User: One lysine on this target, a MerR family transcriptional regulator from Flavobacteriaceae, meets both side chain and backbone of a nanobody's CDR3 loop. How does the interface fit around it?

The target: MDTQLIHLNDFCTSYEIEITFITELYNYDIIELKRVDDHQFIPLEELPKVEKMVRLHQDLNINIEGLEAVHQLLERNSAMQEELRLLKQKLNRLDAI

The starting nanobody: QVQLVESGGGLVQAGGSLRLSCAASGFTVSDYYMAWYRQAPGKQRELVAAILTSGSKAYADFVKGRFTISRGNAKNTVYLQMNSLSVEDTAVYYCATDIKLLRRLGPDYWGQGTQVTVSS

Predicted complex (target, then binder):
Amino acid sequence: MDTQLIHLNDFCTSYEIEITFITELYNYDIIELKRVDDHQFIPLEELPKVEKMVRLHQDLNINIEGLEAVHQLLERNSAMQEELRLLKQKLNRLDAI
Amino acid sequence: QVQLVESGGGLVQAGGSLRLSCAASGFTVSDYYMAWYRQAPGKQRELVAAILTSGSKAYADFVKGRFTISRGNAKNTVYLQMNSLSVEDTAVYYCATDIKLLRRLGPDYWGQGTQVTVSS
């Protein structure tokens, strides 16, 4: 059955990653997980972020503490990009330098 | 370089079917997360379906078993088979992938989109 949740065990098997790594991502507030009965799931909207963190870990050998730092920096970068976009829109409307 | 080109959209009667294609170049589709998103006028872009590198598939709740995502590795293409379409499925459909690890949180490459319009 297709769902908006992915079972944590299925994800970990697919990526050859330990479940404890994913639960550490949750414990560091990097990702959200959903608990339904006695099973844990990855919400569909979290999927790109979870996959990115796994790839950073597996491909670049970044540990959980490093992933927290990367996550914080990427969040700050995204916030700055949005602020820049809004300022550019305001500048264009004012027709100013 | 990395390019995603969607096709297969169009006008279709409610209850009908369409197959969207996302032809990829600059990377191998089986090596990366691939997804379809859609955006209706005045709404935010929303995830429709994803296919993981393993081949595992995930779908948004609103799909309700009507859509199927798949890969054609020989053609380096990702598909979205859309059945039992309704007016609520009217949107621009985008193919997306996440290749560059440190560029952003979420997909970093997007196609131009293909319009799907469902008439009652």

Advisor: That is target K52, numbering each chain sequentially rather than by an antibody scheme. It forms a salt bridge with binder D98 and backbone hydrogen bonds with binder K100, L101 and R104. CDR3 leucines rest on the target's helices, while CDR2 covers its N-terminal region. All structures here are computed, and each swap's effect is inferred from a predicted complex, not measured.

User: With the start as our parent sequence, how do L102->F and L105->D affect the favourability of binding?

Advisor: It is predicted to drop sharply. In the parent, L102 touches target L56, and L105 lies against target K49, L74 and E75. The variant has no reliable placement. Putting a carboxylate beside a leucine and a glutamate is plausibly costly, though this round cannot separate the swaps.

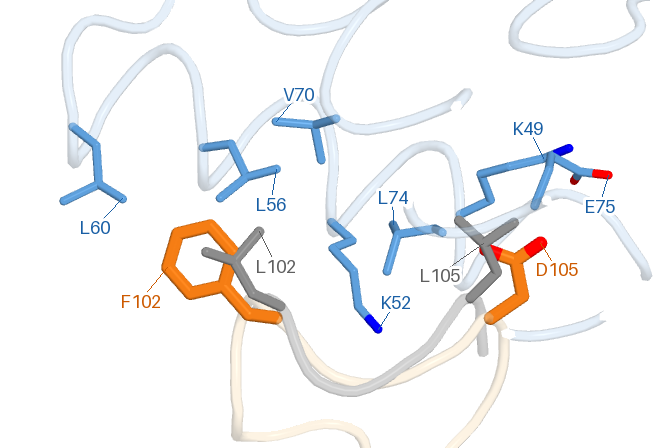
L102->F and L105->D, with old side chains gray, new ones orange, and target residues including K49, L56, L74 and E75 blue. Here and below, any dashes link polar atoms that lie close in one sampled model; some don't hold up in repeat predictions, and the text doesn't count them.

User: Is the variant with I99->A and R104->L worse at binding than the parent sequence?

Advisor: Yes, it is predicted to be worse. Binder I99 only grazes target R55, and R104 bonds to target K52 through backbone, which leucine also has. The variant's pose is uncertain, and these contacts don't explain the decline.

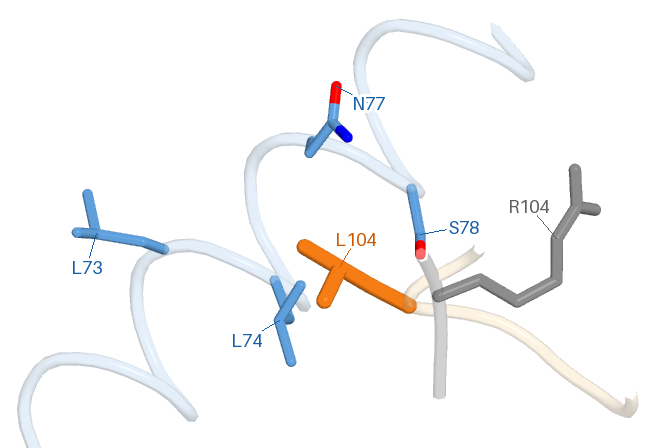
R104->L, overlaid on the parent's pose, near target L73, L74, N77 and S78.

User: If we introduce R104->N and L105->I, should we expect the binder to improve?

Advisor: No, expect no meaningful change, so the parent stays. N104 keeps the backbone bond to target K52, and I105 covers target K49, L74 and E75 as leucine does. A similar hydrophobic side chain seems to serve that patch equally well.

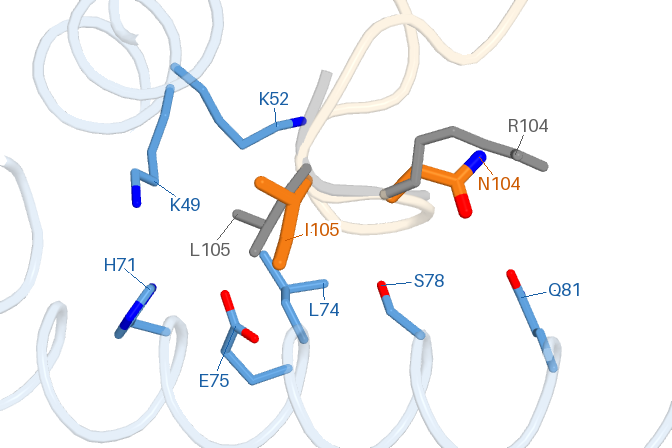
R104->N and L105->I beside target K49, K52, L74 and E75.

User: Would adopting T53->F and S54->I improve our hit against the target?

Advisor: No, the prediction is a setback. In the parent's CDR2, T53 brushes target Y15 and E51, and S54 sits against target S14. The variant cannot be placed with confidence; perhaps this partly polar spot has no room for bulky hydrophobic groups.

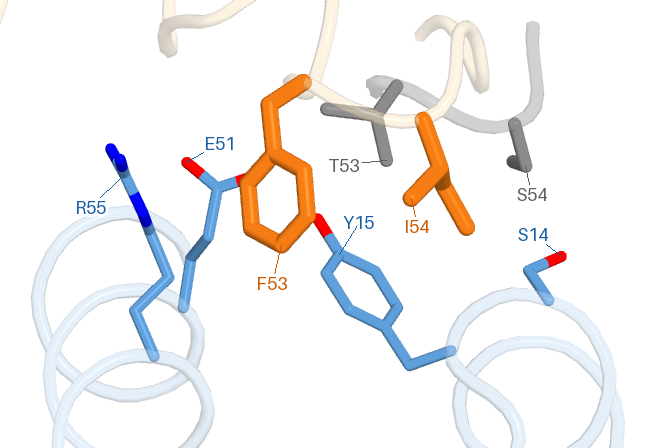
T53->F and S54->I with target S14, Y15, E51 and R55.

User: Would Y33->N be a step backward for this binder?

Advisor: Yes, modelled binding worsens. This CDR1 tyrosine leans on target P48 and E51. Asparagine probably cannot cover the same surface as the ring, although there is no dependable pose to confirm that.

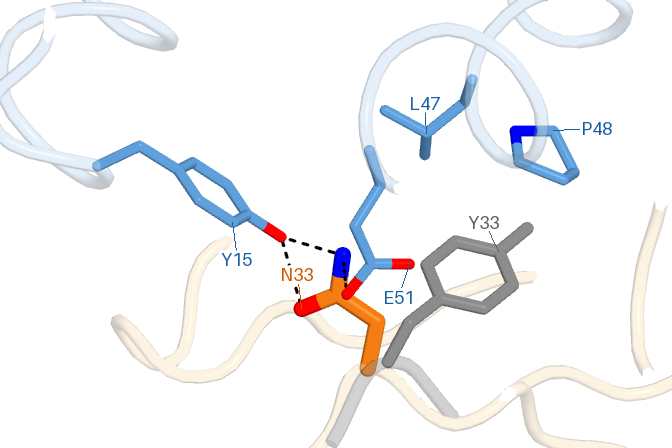
Y33->N near target Y15, L47, P48 and E51.

User: What do S56->T and L105->G do to the favourability of binding?

Advisor: It goes down in the prediction. The parent's S56 hydrogen-bonds to target S14, and the variant's contacts are unresolved. Threonine retains a hydroxyl, whereas glycine removes the side chain covering target L74, making L105->G the likelier, but unproven, cause.

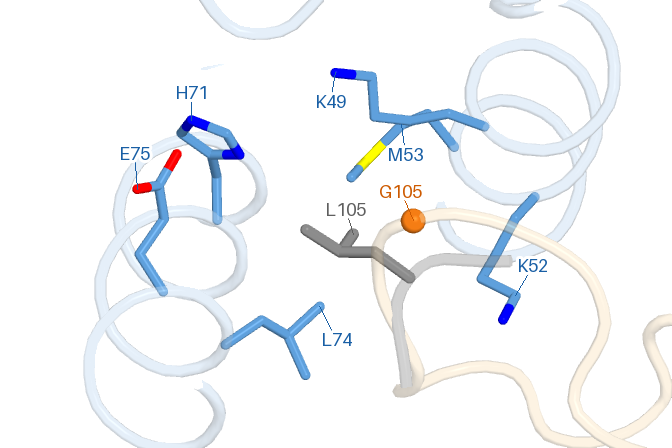
L105->G among target K49, H71, L74 and E75.

User: Does the Y59->Q variant bind worse than the parent sequence?

Advisor: No, it is predicted to bind better, and becomes the parent. Binder Q59 keeps the backbone-to-backbone bond with target T3 and loses the tyrosine's contact with target D2. The ring appears dispensable, though the contacts don't show why glutamine helps.

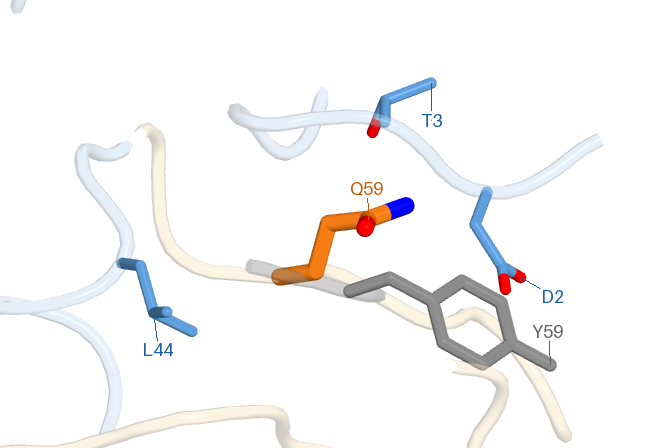
Y59->Q beside target D2, T3 and L44.

User: Should we expect improvement from K57->L and L101->F?

Advisor: No, expect a decline. Binder K57 hardly reaches target D2 and T3, while L101 nestles against target R55 and L56 and makes a backbone bond to K52. A ring might disturb that fit, but the variant lacks a trustworthy pose and either swap could be responsible.

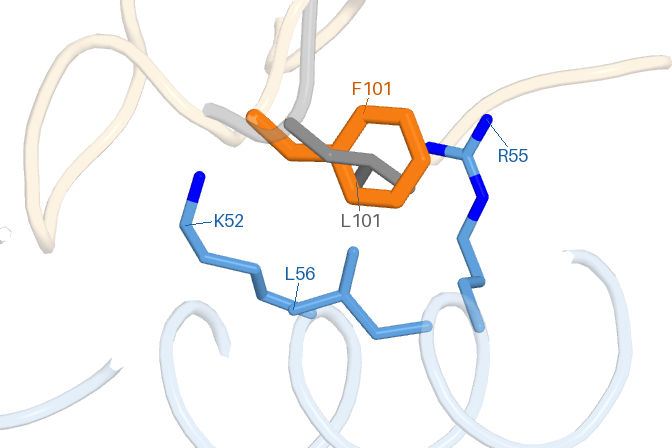
L101->F with target K52, R55 and L56.

User: Would trading the parent sequence for the variant with S56->D and L102->F improve our hit?

Advisor: Yes, an improvement is predicted, and both swaps carry forward. D56 hydrogen-bonds to target S14, which serine only skims in the current parent. F102 reaches beyond target L56 to L60 and V70, a hydrophobic patch suited to a ring. Binder T53 also gains bonds to target Y15 and E51, while R104 loses its bond to target K52. Neither swap earns sole credit, but L105->D now looks the likelier problem in the first round.

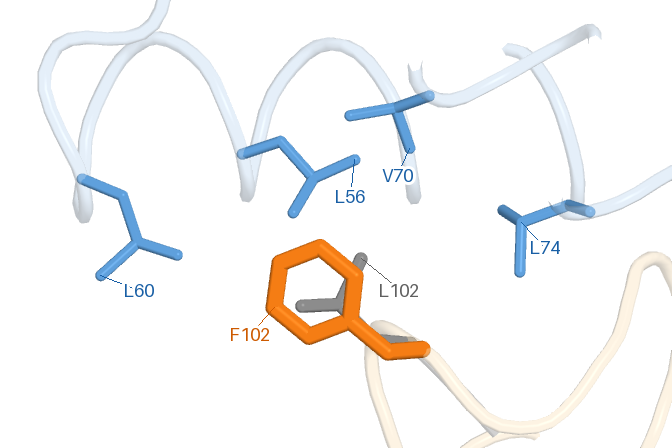
L102->F against target L56, L60, V70 and L74.

User: Would A58->Q be a step backward?

Advisor: Yes, computed binding worsens greatly. Both side chains touch target I6, but with glutamine, binder Q59 loses its backbone bond to target T3 and binder L52 leaves I6. The longer side chain may wedge CDR2 away from the target's N-terminal loop.

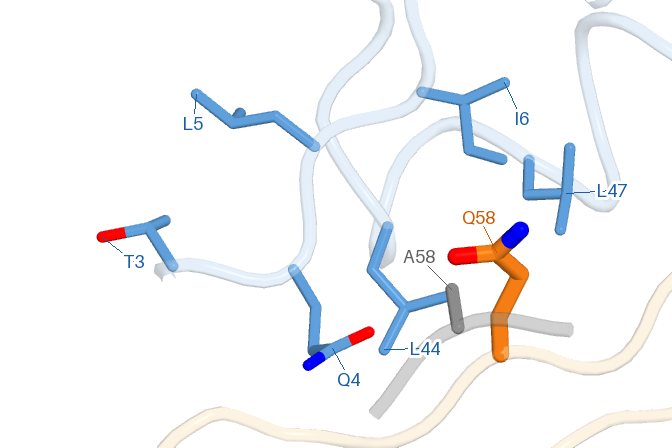
A58->Q near target T3, Q4, L5 and I6.

User: How does S54->D affect the favourability of binding?

Advisor: It is predicted to fall steeply. Binder S54 now rests on target Y15, and the variant finds no convincing pose. Aspartate may be too large there, or too costly to shield from water.

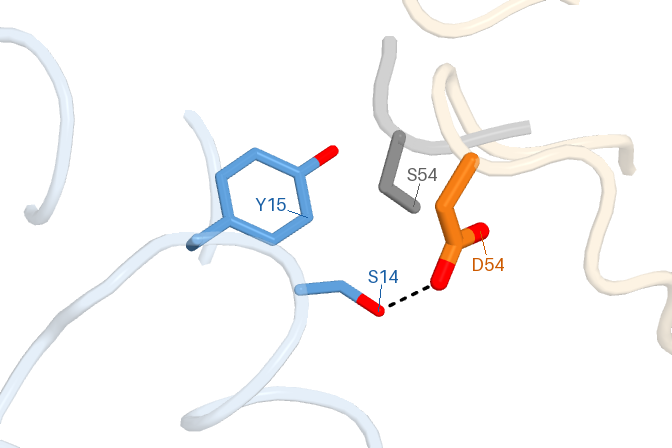
S54->D beside target S14 and Y15.

User: Is the variant with T53->S and D98->E a worse binder than the parent sequence?

Advisor: No, it is modelled as better and becomes the parent. S53 keeps threonine's hydrogen bonds to target Y15 and E51, suggesting that the methyl group is unnecessary. E98 retains the salt bridge with target K52 and lies along it, but loses a backbone bond to target R55, while binder D31 gains one. Which swap helps is unresolved.

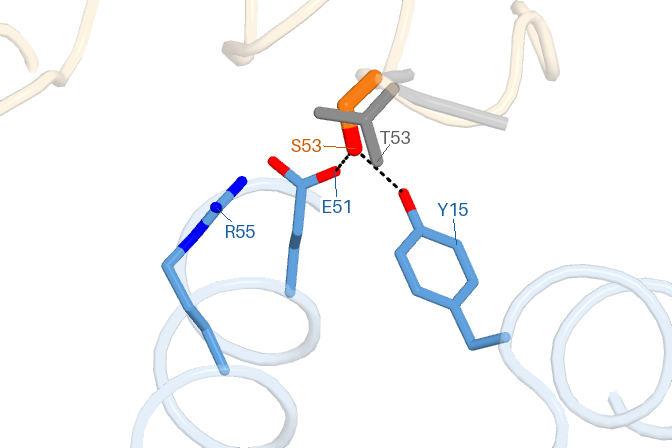
T53->S with target Y15, E51 and R55.

User: If we introduce Q59->Y and L105->K, should the binder improve?

Advisor: No, expect a large decline. Tyrosine restores the less favoured residue beside target T3. Lysine replaces a leucine that contacts target K49, K52, L74 and E75, potentially bringing like charges together. Without a credible pose, that remains an inference.

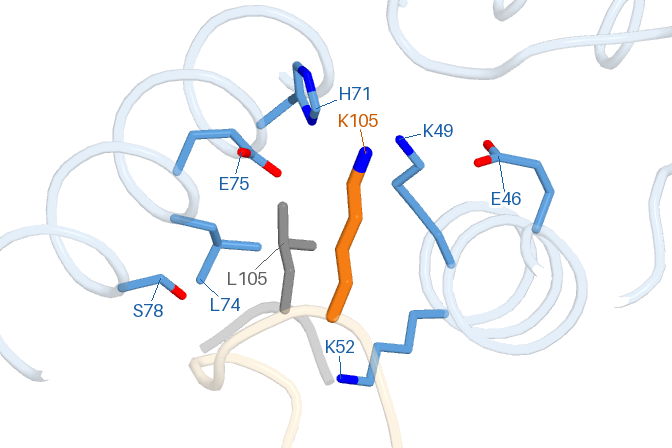
L105->K among target K49, K52, L74 and E75.

User: Would taking on E98->D and R104->G improve our hit?

Advisor: Yes, it is a predicted improvement, and both are kept. D98 preserves the salt bridge with target K52. G104 gives up arginine's contacts with target Q81 and regains the backbone bond to K52, perhaps because glycine lets the loop bend more freely. Binder Q59 also shifts its backbone pairing from target T3 to Q4. The gain belongs to the pair.

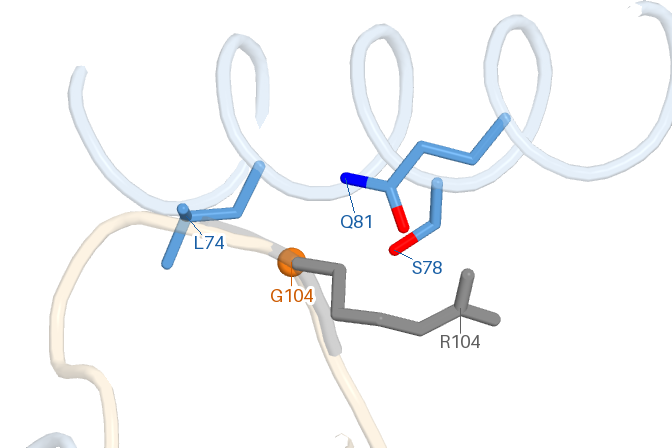
R104->G near target L74, S78 and Q81.

User: Would D56->N and G104->F set this binder back?

Advisor: Yes, predicted binding worsens. N56 keeps aspartate's contacts with target I6 and S14. F104 spreads over target K49, K52, M53, H71 and L74, but binder positions 101 and 104 lose their backbone bonds to K52. The added packing may not repay those bonds, or the lost charge at 56 may matter.

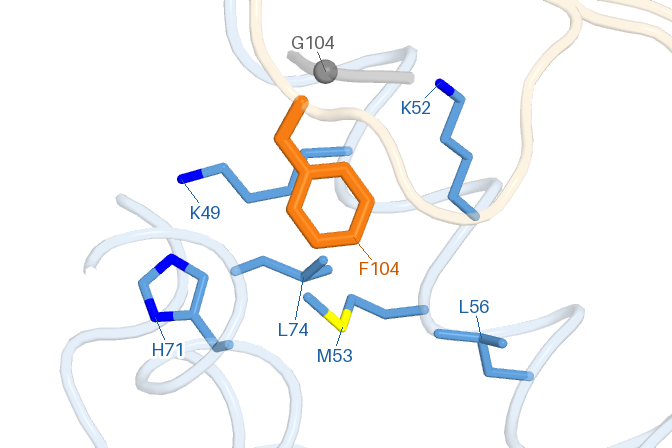
G104->F, with the parent overlaid on the variant's pose, near target K49, K52, M53, H71 and L74.

User: How is the favourability of binding affected by S53->N and D56->N?

Advisor: It is computed to go far down. N53 still bonds to target Y15 but loses serine's bonds to target E51. N56 loses the bond to target S14 and scarcely meets I6. Together, the swaps appear to loosen CDR2's polar contacts.

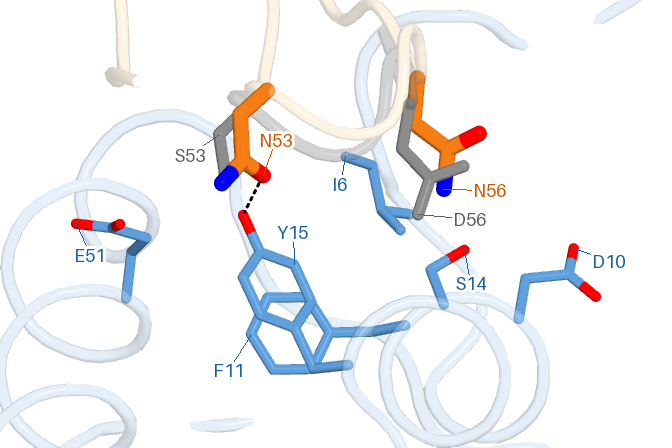
S53->N and D56->N with target I6, S14, Y15 and E51.

User: Which design ranks highest, and what does this target want from a binder?

Advisor: The parent carrying T53->S, S56->D, Y59->Q, L102->F and R104->G, which is predicted to bind far better than the start, with a confidently modelled interface.

Its sequence: QVQLVESGGGLVQAGGSLRLSCAASGFTVSDYYMAWYRQAPGKQRELVAAILSSGDKAQADFVKGRFTISRGNAKNTVYLQMNSLSVEDTAVYYCATDIKLFRGLGPDYWGQGTQVTVSS

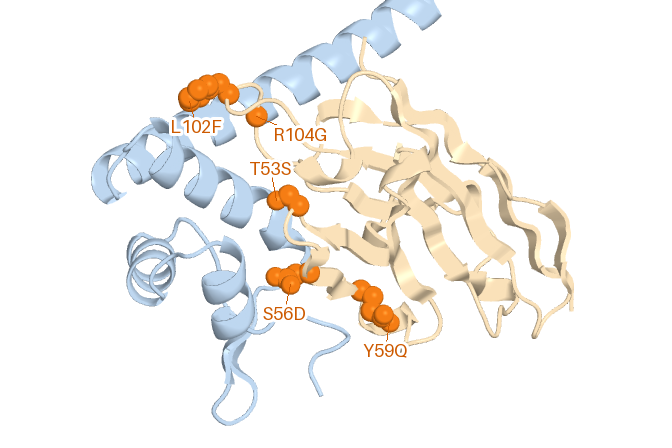
The final complex, with the target pale blue, the binder pale orange and side chains that differ from the start as orange spheres.

In CDR3, the predictions favour an acid at 98 and backbone bonds from 100, 101 and 104 converging on target K52, with glycine at 104 in the best design. Hydrophobic side chains flank that centre: leucine at 101 on target R55 and L56, phenylalanine at 102 on target L56 and L60, and leucine or isoleucine at 105 on target L74.

Elsewhere they favour tyrosine at 33 against target P48, a small hydroxyl at 53 for target Y15 and E51, serine at 54, aspartate at 56 for target S14, alanine at 58, and glutamine over tyrosine at 59. Single swaps argue against asparagine at 33, aspartate at 54 and glutamine at 58. Paired swaps suggest, less directly, avoiding charge or glycine at 105, larger residues at 53, and bulk that costs backbone bonds to target K52.